# Stepwise mutation of a minibinder against a YceI-like protein

The target is a lipid/polyisoprenoid-binding YceI-like domain-containing protein from the Bacteroidota/Chlorobiota group.

Target sequence: MKNKLLNLLIVCSFFLLACEDEGSVSTKEPLLGIYTISKSELTSDATSANGLVSISSGTDITSAIVTAFLSEITCNSNANKAIEIAENNKINFVCRLEDKSQDQGSWAINDARSEFTLTLLIQGNLVPLKLTNLVESSTKIAGNVASIPVPPSLLAAVNSGFAGVTDPAVLISIDIELERLN

Starting binder sequence: SEEERARRAARAVLNLVKQIGDEEAYEKLEEAANEGDYEAFADIIEELADEYPENYNQFMFAKRLIKRYIESQ

Modelled complex:
């Protein structure tokens, strides 16, 4: 008798938790928070036009991405640079451990929550970074940004051969992860 | 400064409109910038945001930075 009552209560609790947690996509509505770029990994080869200089798919280029994408804010350390997804669709760049914040863009998410777009002011340009194959959790926003043109100098930090590349841009595709700092 | 950031946003808009290839809008924006007419510049941005919906968020973010400077004077 007692084991059957306990099992019933456990099953009901699981159903309530499963219905509430997994079926309640509304808990994802507020993406607000402070995030770091915790991962940026090539999903295709980044290759110069003549084919002579390349960085292989799967290479971690996080440091190069942070340096280039967050260049409009100066922090005591690049490790302190973070992105705030804020109310009213605002993106701020922030310096952790300092009282410094700067309005640097806007964010948007489609109704299906399959595409999350960061529109950023990067090095004097209004750059839309559209994350597809979107993965959201309480601690992470992740997706793929396809075929974005970057200067070869960005890639030179990863493969110094790009310092000699004269192409105006190199196309890269990356898996990017934003990790919430809470 | 808010003025420096508005100037950067205005330059970014000019670059975007040049990439779009709207020469008439580019000339109107450049004229407003040369006259220091930030309100005219922002009004043109709003029209462009409606005309080019794929660039709506880019234009509206830039407008936000420029309006912030206008309101700070």
């Amino acid at each position: 008798m007692k084991n059957k009552l306990l099992n019933l209560l456990i099953v009901c609790s699981f159903f309530l938790l499963a219905c509430e947690d997994e079926g309640s996509v509304s808990t994802k509505e507020p993406l607000l928070g402070i995030y770091t770029i915790s991962k940026s990994e090539l999903t295709s080869d980044a290759t110069s036009a003549n084919g002579l200089v390349s960085i292989s798919s799967g290479t971690d280029i996080t440091s190069a991405i942070v340096t280039a994408f967050l260049s409009e804010i100066t922090c005591n350390s690049n490790a302190n640079k973070a992105i705030e997804i804020a109310e009213n669709n605002k993106i701020n760049f922030v310096c952790r451990l300092e009282d410094k914040s700067q309005d640097q863009g806007s964010w948007a998410i489609n109704d299906a929550r399959s595409e999350f777009t960061l529109t950023l002011l990067i090095q004097g340009n209004l750059v839309p970074l559209k994350l597809t194959n979107l993965v959201e959790s309480s601690t992470k926003i992740a997706g793929n940004v396809a075929s974005i043109p970057v200067p070869p100098s960005l890639l030179a930090a990863v493969n110094s051969g790009f310092a000699g590349v004269t192409d105006p841009a190199v196309l890269i595709s990356i898996d990017i992860e934003l990790e919430r700092l809470n | 400064s808010e003025e420096e950031r508005a100037r950067r946003a205005a330059r970014a808009v000019l670059n975007l409109v040049k990439q779009i290839g709207d020469e008439e809008a580019y000339e109107k924006l450049e004229e407003a910038a040369n006259e220091g007419d930030y309100e005219a510049f922002a009004d043109i941005i709003e029209e462009l945001a409606d005309e080019y919906p794929e660039n709506y968020n880019q234009f509206m973010f830039a407008k936000r930075l420029i309006k912030r400077y206008i309101e700070s004077q």

All structures and binding effects described here are computed and await experimental testing.

## Step 1: R5T

Binder R5, in helix 1, lies against target Q102 and hydrogen-bonds to Q104 and the D103 backbone. With R5T, predicted affinity is essentially unchanged, and the starting design remains the running best. Threonine makes no persistent target contact, which suggests that the arginine's interactions bring little net benefit.

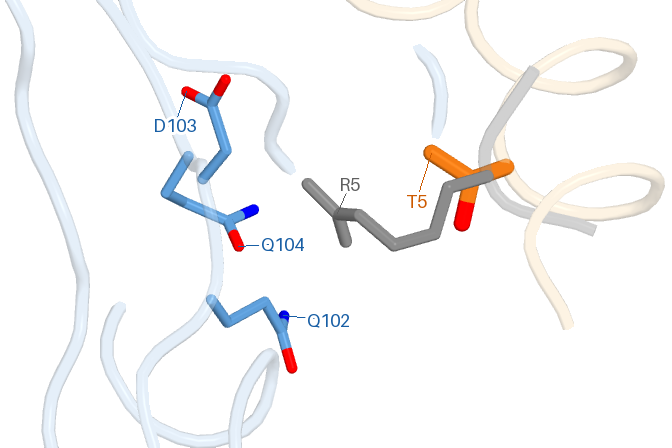
R5T, with the old side chain in gray, the new one in orange, and target Q102, D103 and Q104 in blue. The close-ups each come from a single predicted structure, whose polar contacts are dashed; some don't hold up in repeat predictions, and the text doesn't count them.

## Step 2: R5G and L16H

R5G removes the same arginine, while L16H replaces a leucine that grazes target L126. Predicted affinity is much lower. G5 has no lasting contact, H16 still grazes L126, and binder Q58 loses its hydrogen bond to the target backbone. Since losing R5 is tolerated in step 1, glycine's weak helix propensity or the more polar histidine may be responsible.

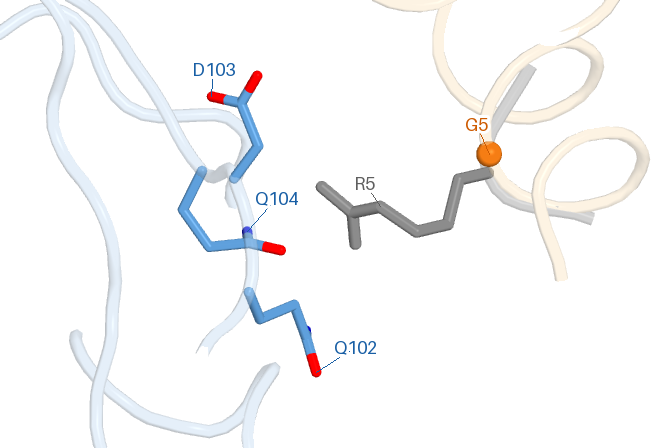
R5G beside target Q102, D103 and Q104.

## Step 3: Q58F

Binder Q58, in helix 4, rests on target T119, L126 and P128 and hydrogen-bonds to the L126 backbone. Q58F lowers predicted affinity sharply. Phenylalanine retains only the packing against L126, and the salt bridge from binder R8 to target E72 disappears. The site appears to favor an amide that can both pack and bond to the strand's backbone.

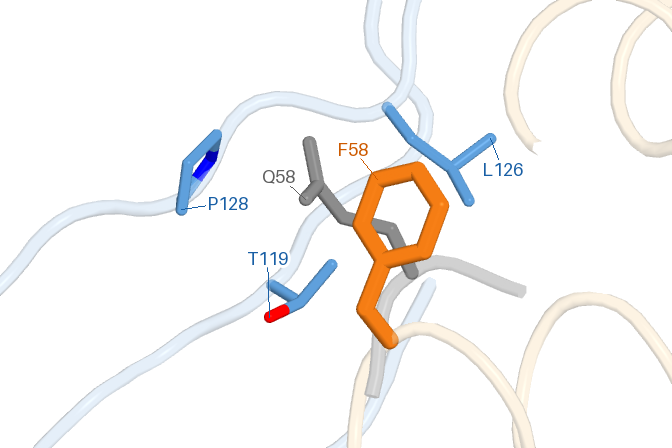
Q58F with target T119, L126 and P128.

## Step 4: A12E and N15Q

A12E replaces an alanine nestled against target N125 and L126, and N15Q lengthens a side chain that brushes target G124 and N125. The pair has far lower predicted affinity. No reliable binding geometry emerges. Glutamate may be too large or too charged for the alanine's space, although N15Q could also contribute.

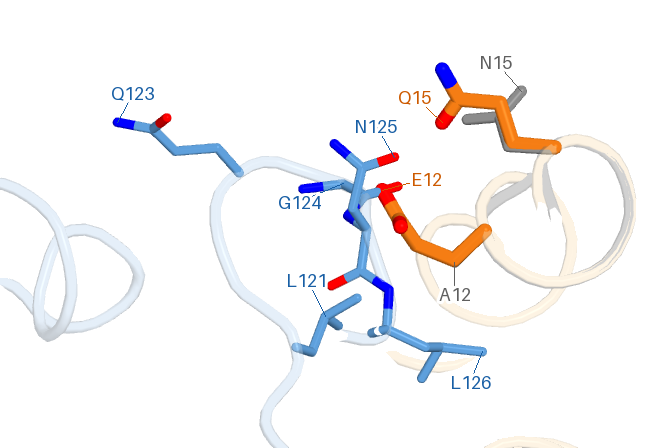
A12E and N15Q superimposed on the earlier design's pose, near target G124, N125 and L126.

## Step 5: R64D and L65Y

Binder R64 forms a salt bridge with target D103 and a hydrogen bond to the G105 backbone, while binder L65 leans on D103. Combining R64D with L65Y makes predicted affinity much lower. Y65 gains hydrogen bonds to target D103 and Q104, but D64 disengages and binder R5 loses its original contacts. Exchanging a positive charge for a negative one near D103 plausibly outweighs the new bonds.

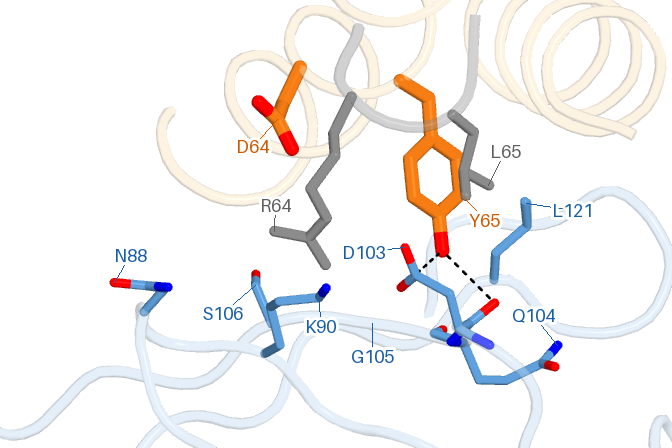
R64D and L65Y with target residues including D103, Q104, G105 and L121.

## Step 6: L65A and R68K

L65A and R68K shorten two side chains that touch target D103. Binder R68 also forms a salt bridge with it, while sitting near the like-charged target K90. Predicted affinity falls steeply, and the binder cannot be placed with confidence. Reduced packing around D103 is a possible cause, but the two effects cannot be separated.

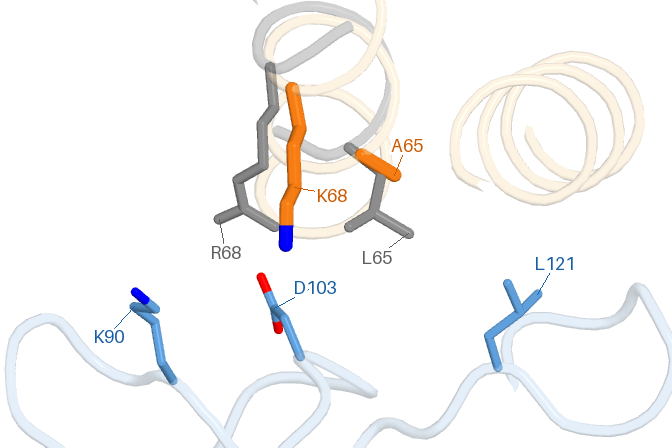
L65A and R68K near target K90, D103 and L121.

## Step 7: A12L

A12L enlarges the binder side chain facing target N125 and L126. The result is a far lower predicted affinity, with no dependable model of the complex. Because leucine is uncharged, bulk is the simplest explanation that also covers step 4.

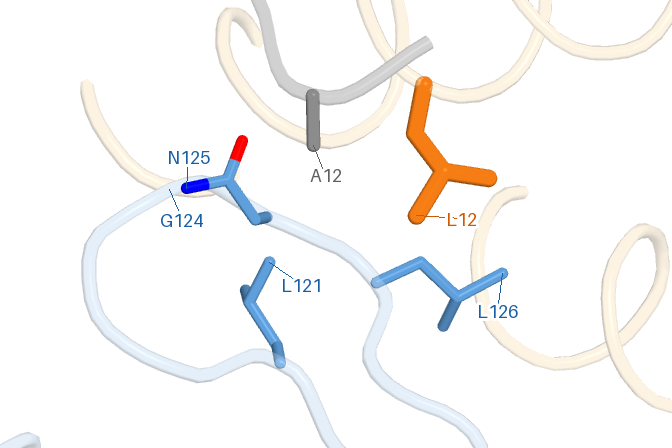
A12L with target L121, G124, N125 and L126.

## Step 8: R5N and F61E

R5N replaces the arginine beside target Q102–Q104, and F61E replaces a ring covering target D103, Q104, G105, L121 and L126. Predicted affinity is lower. N5 only skims L121, while E61 hydrogen-bonds to target S106 but brings negative charge close to D103. Repulsion and lost hydrophobic packing probably contribute.

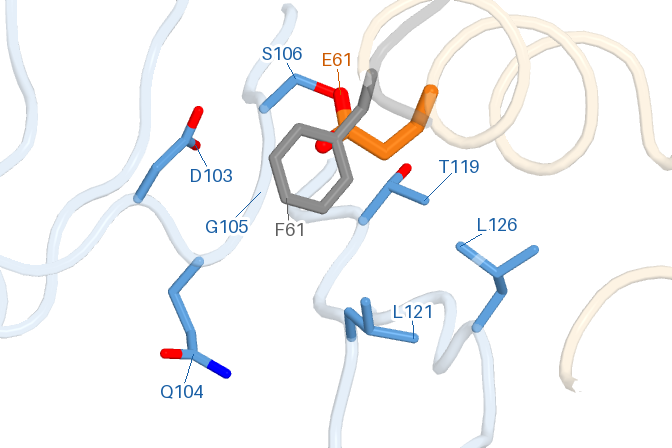
F61E among target residues including D103, S106, L121 and L126.

## Step 9: R5M and R8K

R5M alters the contact with target Q102–Q104, and R8K alters the partner of target E72. Together they give higher predicted affinity, and this variant becomes the running best. K8 preserves the salt bridge, while M5 lightly touches target D103, Q104 and L121. These contacts do not readily explain the gain, and neither mutation is tested alone.

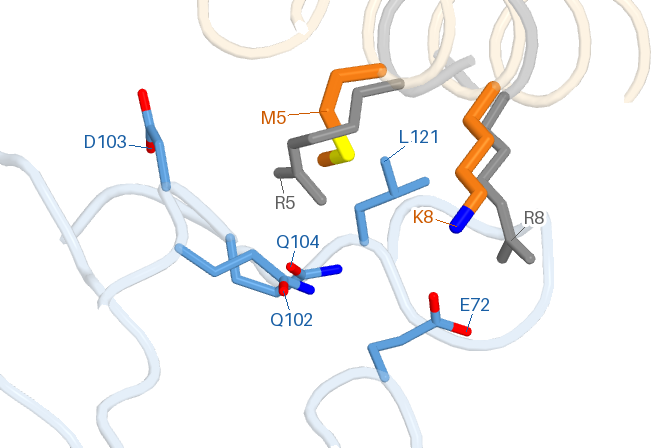
R5M and R8K with target E72, Q102–Q104 and L121.

## Step 10: F61L

In the running best, F61 contacts target Q104, G105, L121 and L126. Predicted affinity is higher with F61L, which is carried forward. Leucine settles against target G105, T119, L120 and L126, and binder R64 gains a hydrogen bond to target S106. A smaller hydrophobic group may fit these strands better, without the charge that glutamate introduces.

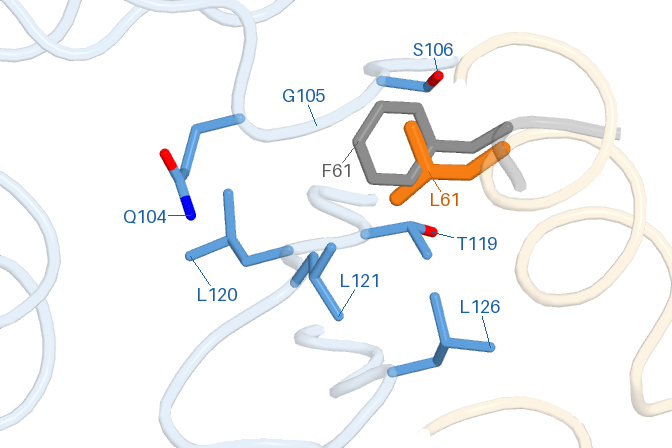
F61L against target Q104–S106, T119–L121 and L126.

## Step 11: N57D and R68Y

N57D changes a residue in marginal contact with target T119. R68Y replaces the arginine that pairs with target D103 close to K90. The variant shows higher predicted affinity and takes over as the running best. D57 remains peripheral, whereas Y68 packs against D103 and hydrogen-bonds to it. A neutral donor may relieve repulsion from K90, though a contribution from N57D cannot be excluded.

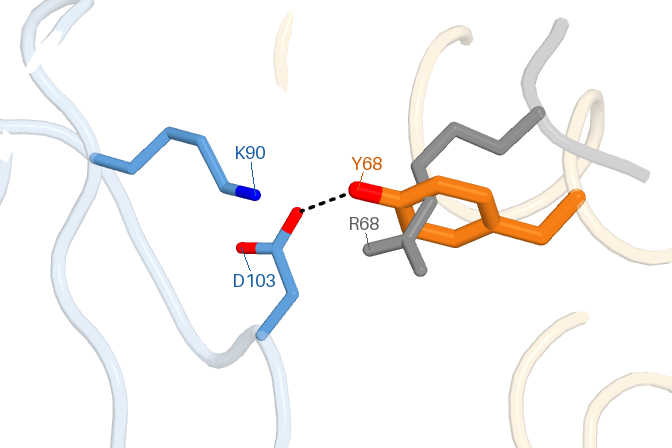
R68Y beside target K90 and D103.

## Step 12: E4R and A12G

E4R reverses a charge that has no stable target contact, and A12G removes the methyl group lying against target N125 and L126. Predicted affinity stays about level, so neither is retained. R4 is also unengaged, G12 forms a backbone-to-backbone hydrogen bond with target G124, and binder N15 bonds to N125. These bonds may offset the lost packing.

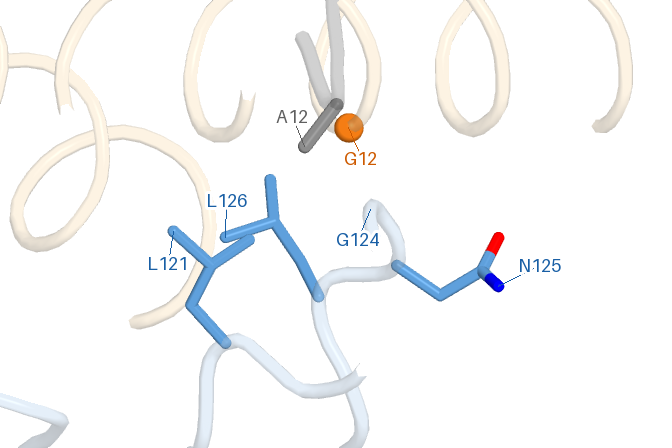
A12G near target L121, G124, N125 and L126.

## Step 13: M5Y and A12V

M5Y puts a ring where methionine brushes target Q102–Q104 and L121, and A12V adds branching against target N125 and L126. Predicted affinity is much lower, and the bound arrangement is uncertain. Crowding at binder position 12 would agree with steps 4 and 7, but the tyrosine may share responsibility.

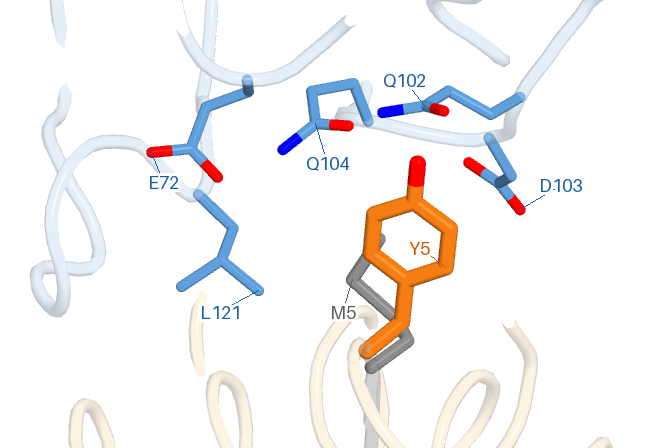
M5Y superimposed on the earlier design's pose, with target E72, Q102–Q104 and L121.

## Step 14: Q58R and L61M

Q58R replaces the glutamine bonded to the target L126 backbone, and L61M replaces the leucine seated on target G105, T119, L120 and L126. A large drop in predicted affinity follows. Both new side chains still pack, but the backbone bond is gone, as is the bond from binder Y68 to target D103. As in step 3, losing the glutamine may matter, although L61M confounds the comparison.

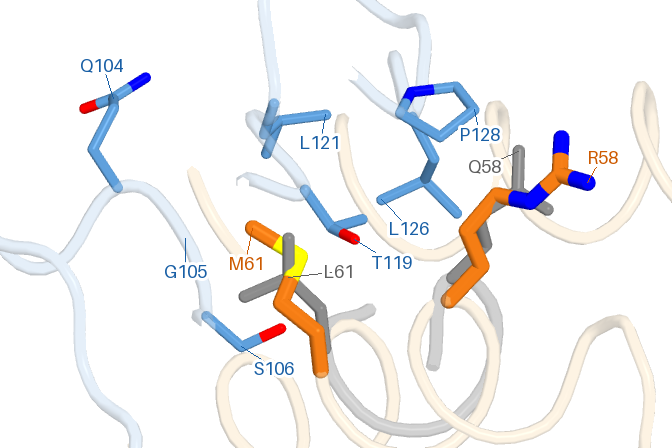
Q58R and L61M with target residues including G105, T119, L126 and P128.

## Step 15: A62G and L65M

Binder A62 touches target L126, and binder L65 touches target D103 and L121. A62G with L65M leaves predicted affinity about the same, and the running best stands. G62 scarcely reaches L126, M65 lies on target D103 and Q104, and binder L61 picks up contact with L121. The packing seems to redistribute at little cost.

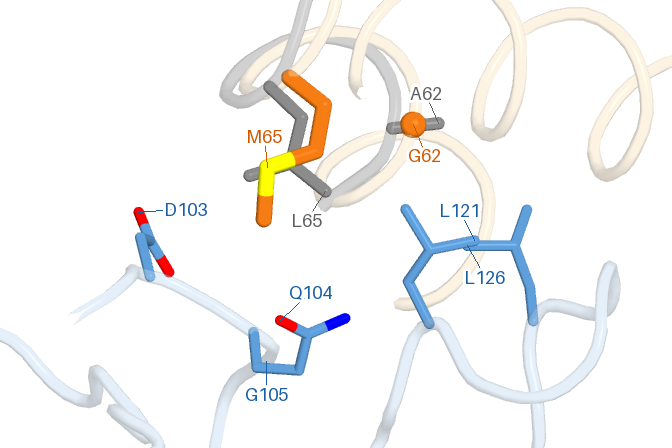
A62G and L65M with target D103–G105, L121 and L126.

## Step 16: A12G

A12G alone removes the methyl group facing target N125 and L126. There is no appreciable change in predicted affinity, and alanine is kept. The hydrogen bonds of step 12 reappear, from binder G12 to target G124 and from binder N15 to target N125, supporting an even trade of packing for polar contacts.

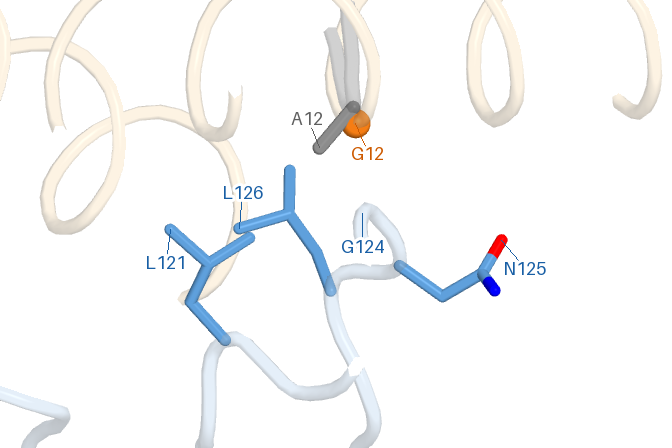
A12G alongside target L121, G124, N125 and L126.

## Final design and target preferences

The overall best is the design from step 11, which carries R5M, R8K, N57D, F61L and R68Y. Its predicted affinity is much higher than that of the starting binder, and its interface is modelled with confidence.

Final binder sequence: SEEEMARKAARAVLNLVKQIGDEEAYEKLEEAANEGDYEAFADIIEELADEYPENYDQFMLAKRLIKYYIESQ

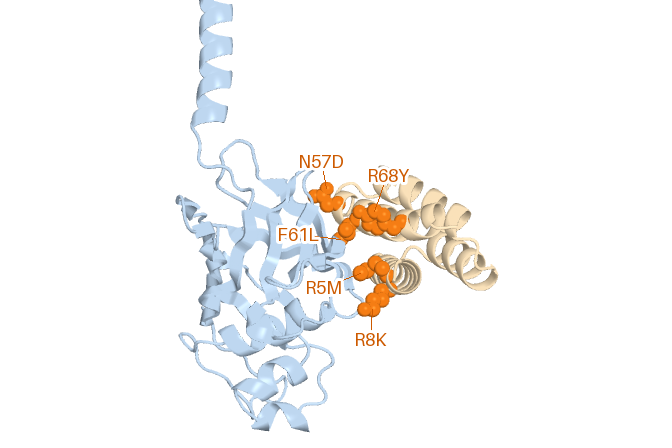
The final complex, with the target in pale blue, the binder in pale orange and the side chains that differ from the start as orange spheres.

The predictions favor a binder whose helix 4 lies on the target strands around D103 and L126. Glutamine at binder position 58 supplies a hydrogen bond to the L126 backbone, and leucine at 61 is preferred to phenylalanine. A62 and L65 add nonpolar packing with some tolerance for change. Target D103 is well served by arginine at binder position 64 and by tyrosine at 68, a neutral donor tested only alongside N57D.

On helix 1, the predictions favor alanine or glycine at position 12. The best design also keeps a positive charge at 8 for target E72 and asparagine at 15 for the target G124 backbone, whereas arginine at 5 is dispensable. The changes to avoid are anything larger than alanine at 12, loss of the amide at 58 and, judging from paired mutations, acidic residues at 61 or 64, shortening 65 and 68 together, and combining R5G with L16H.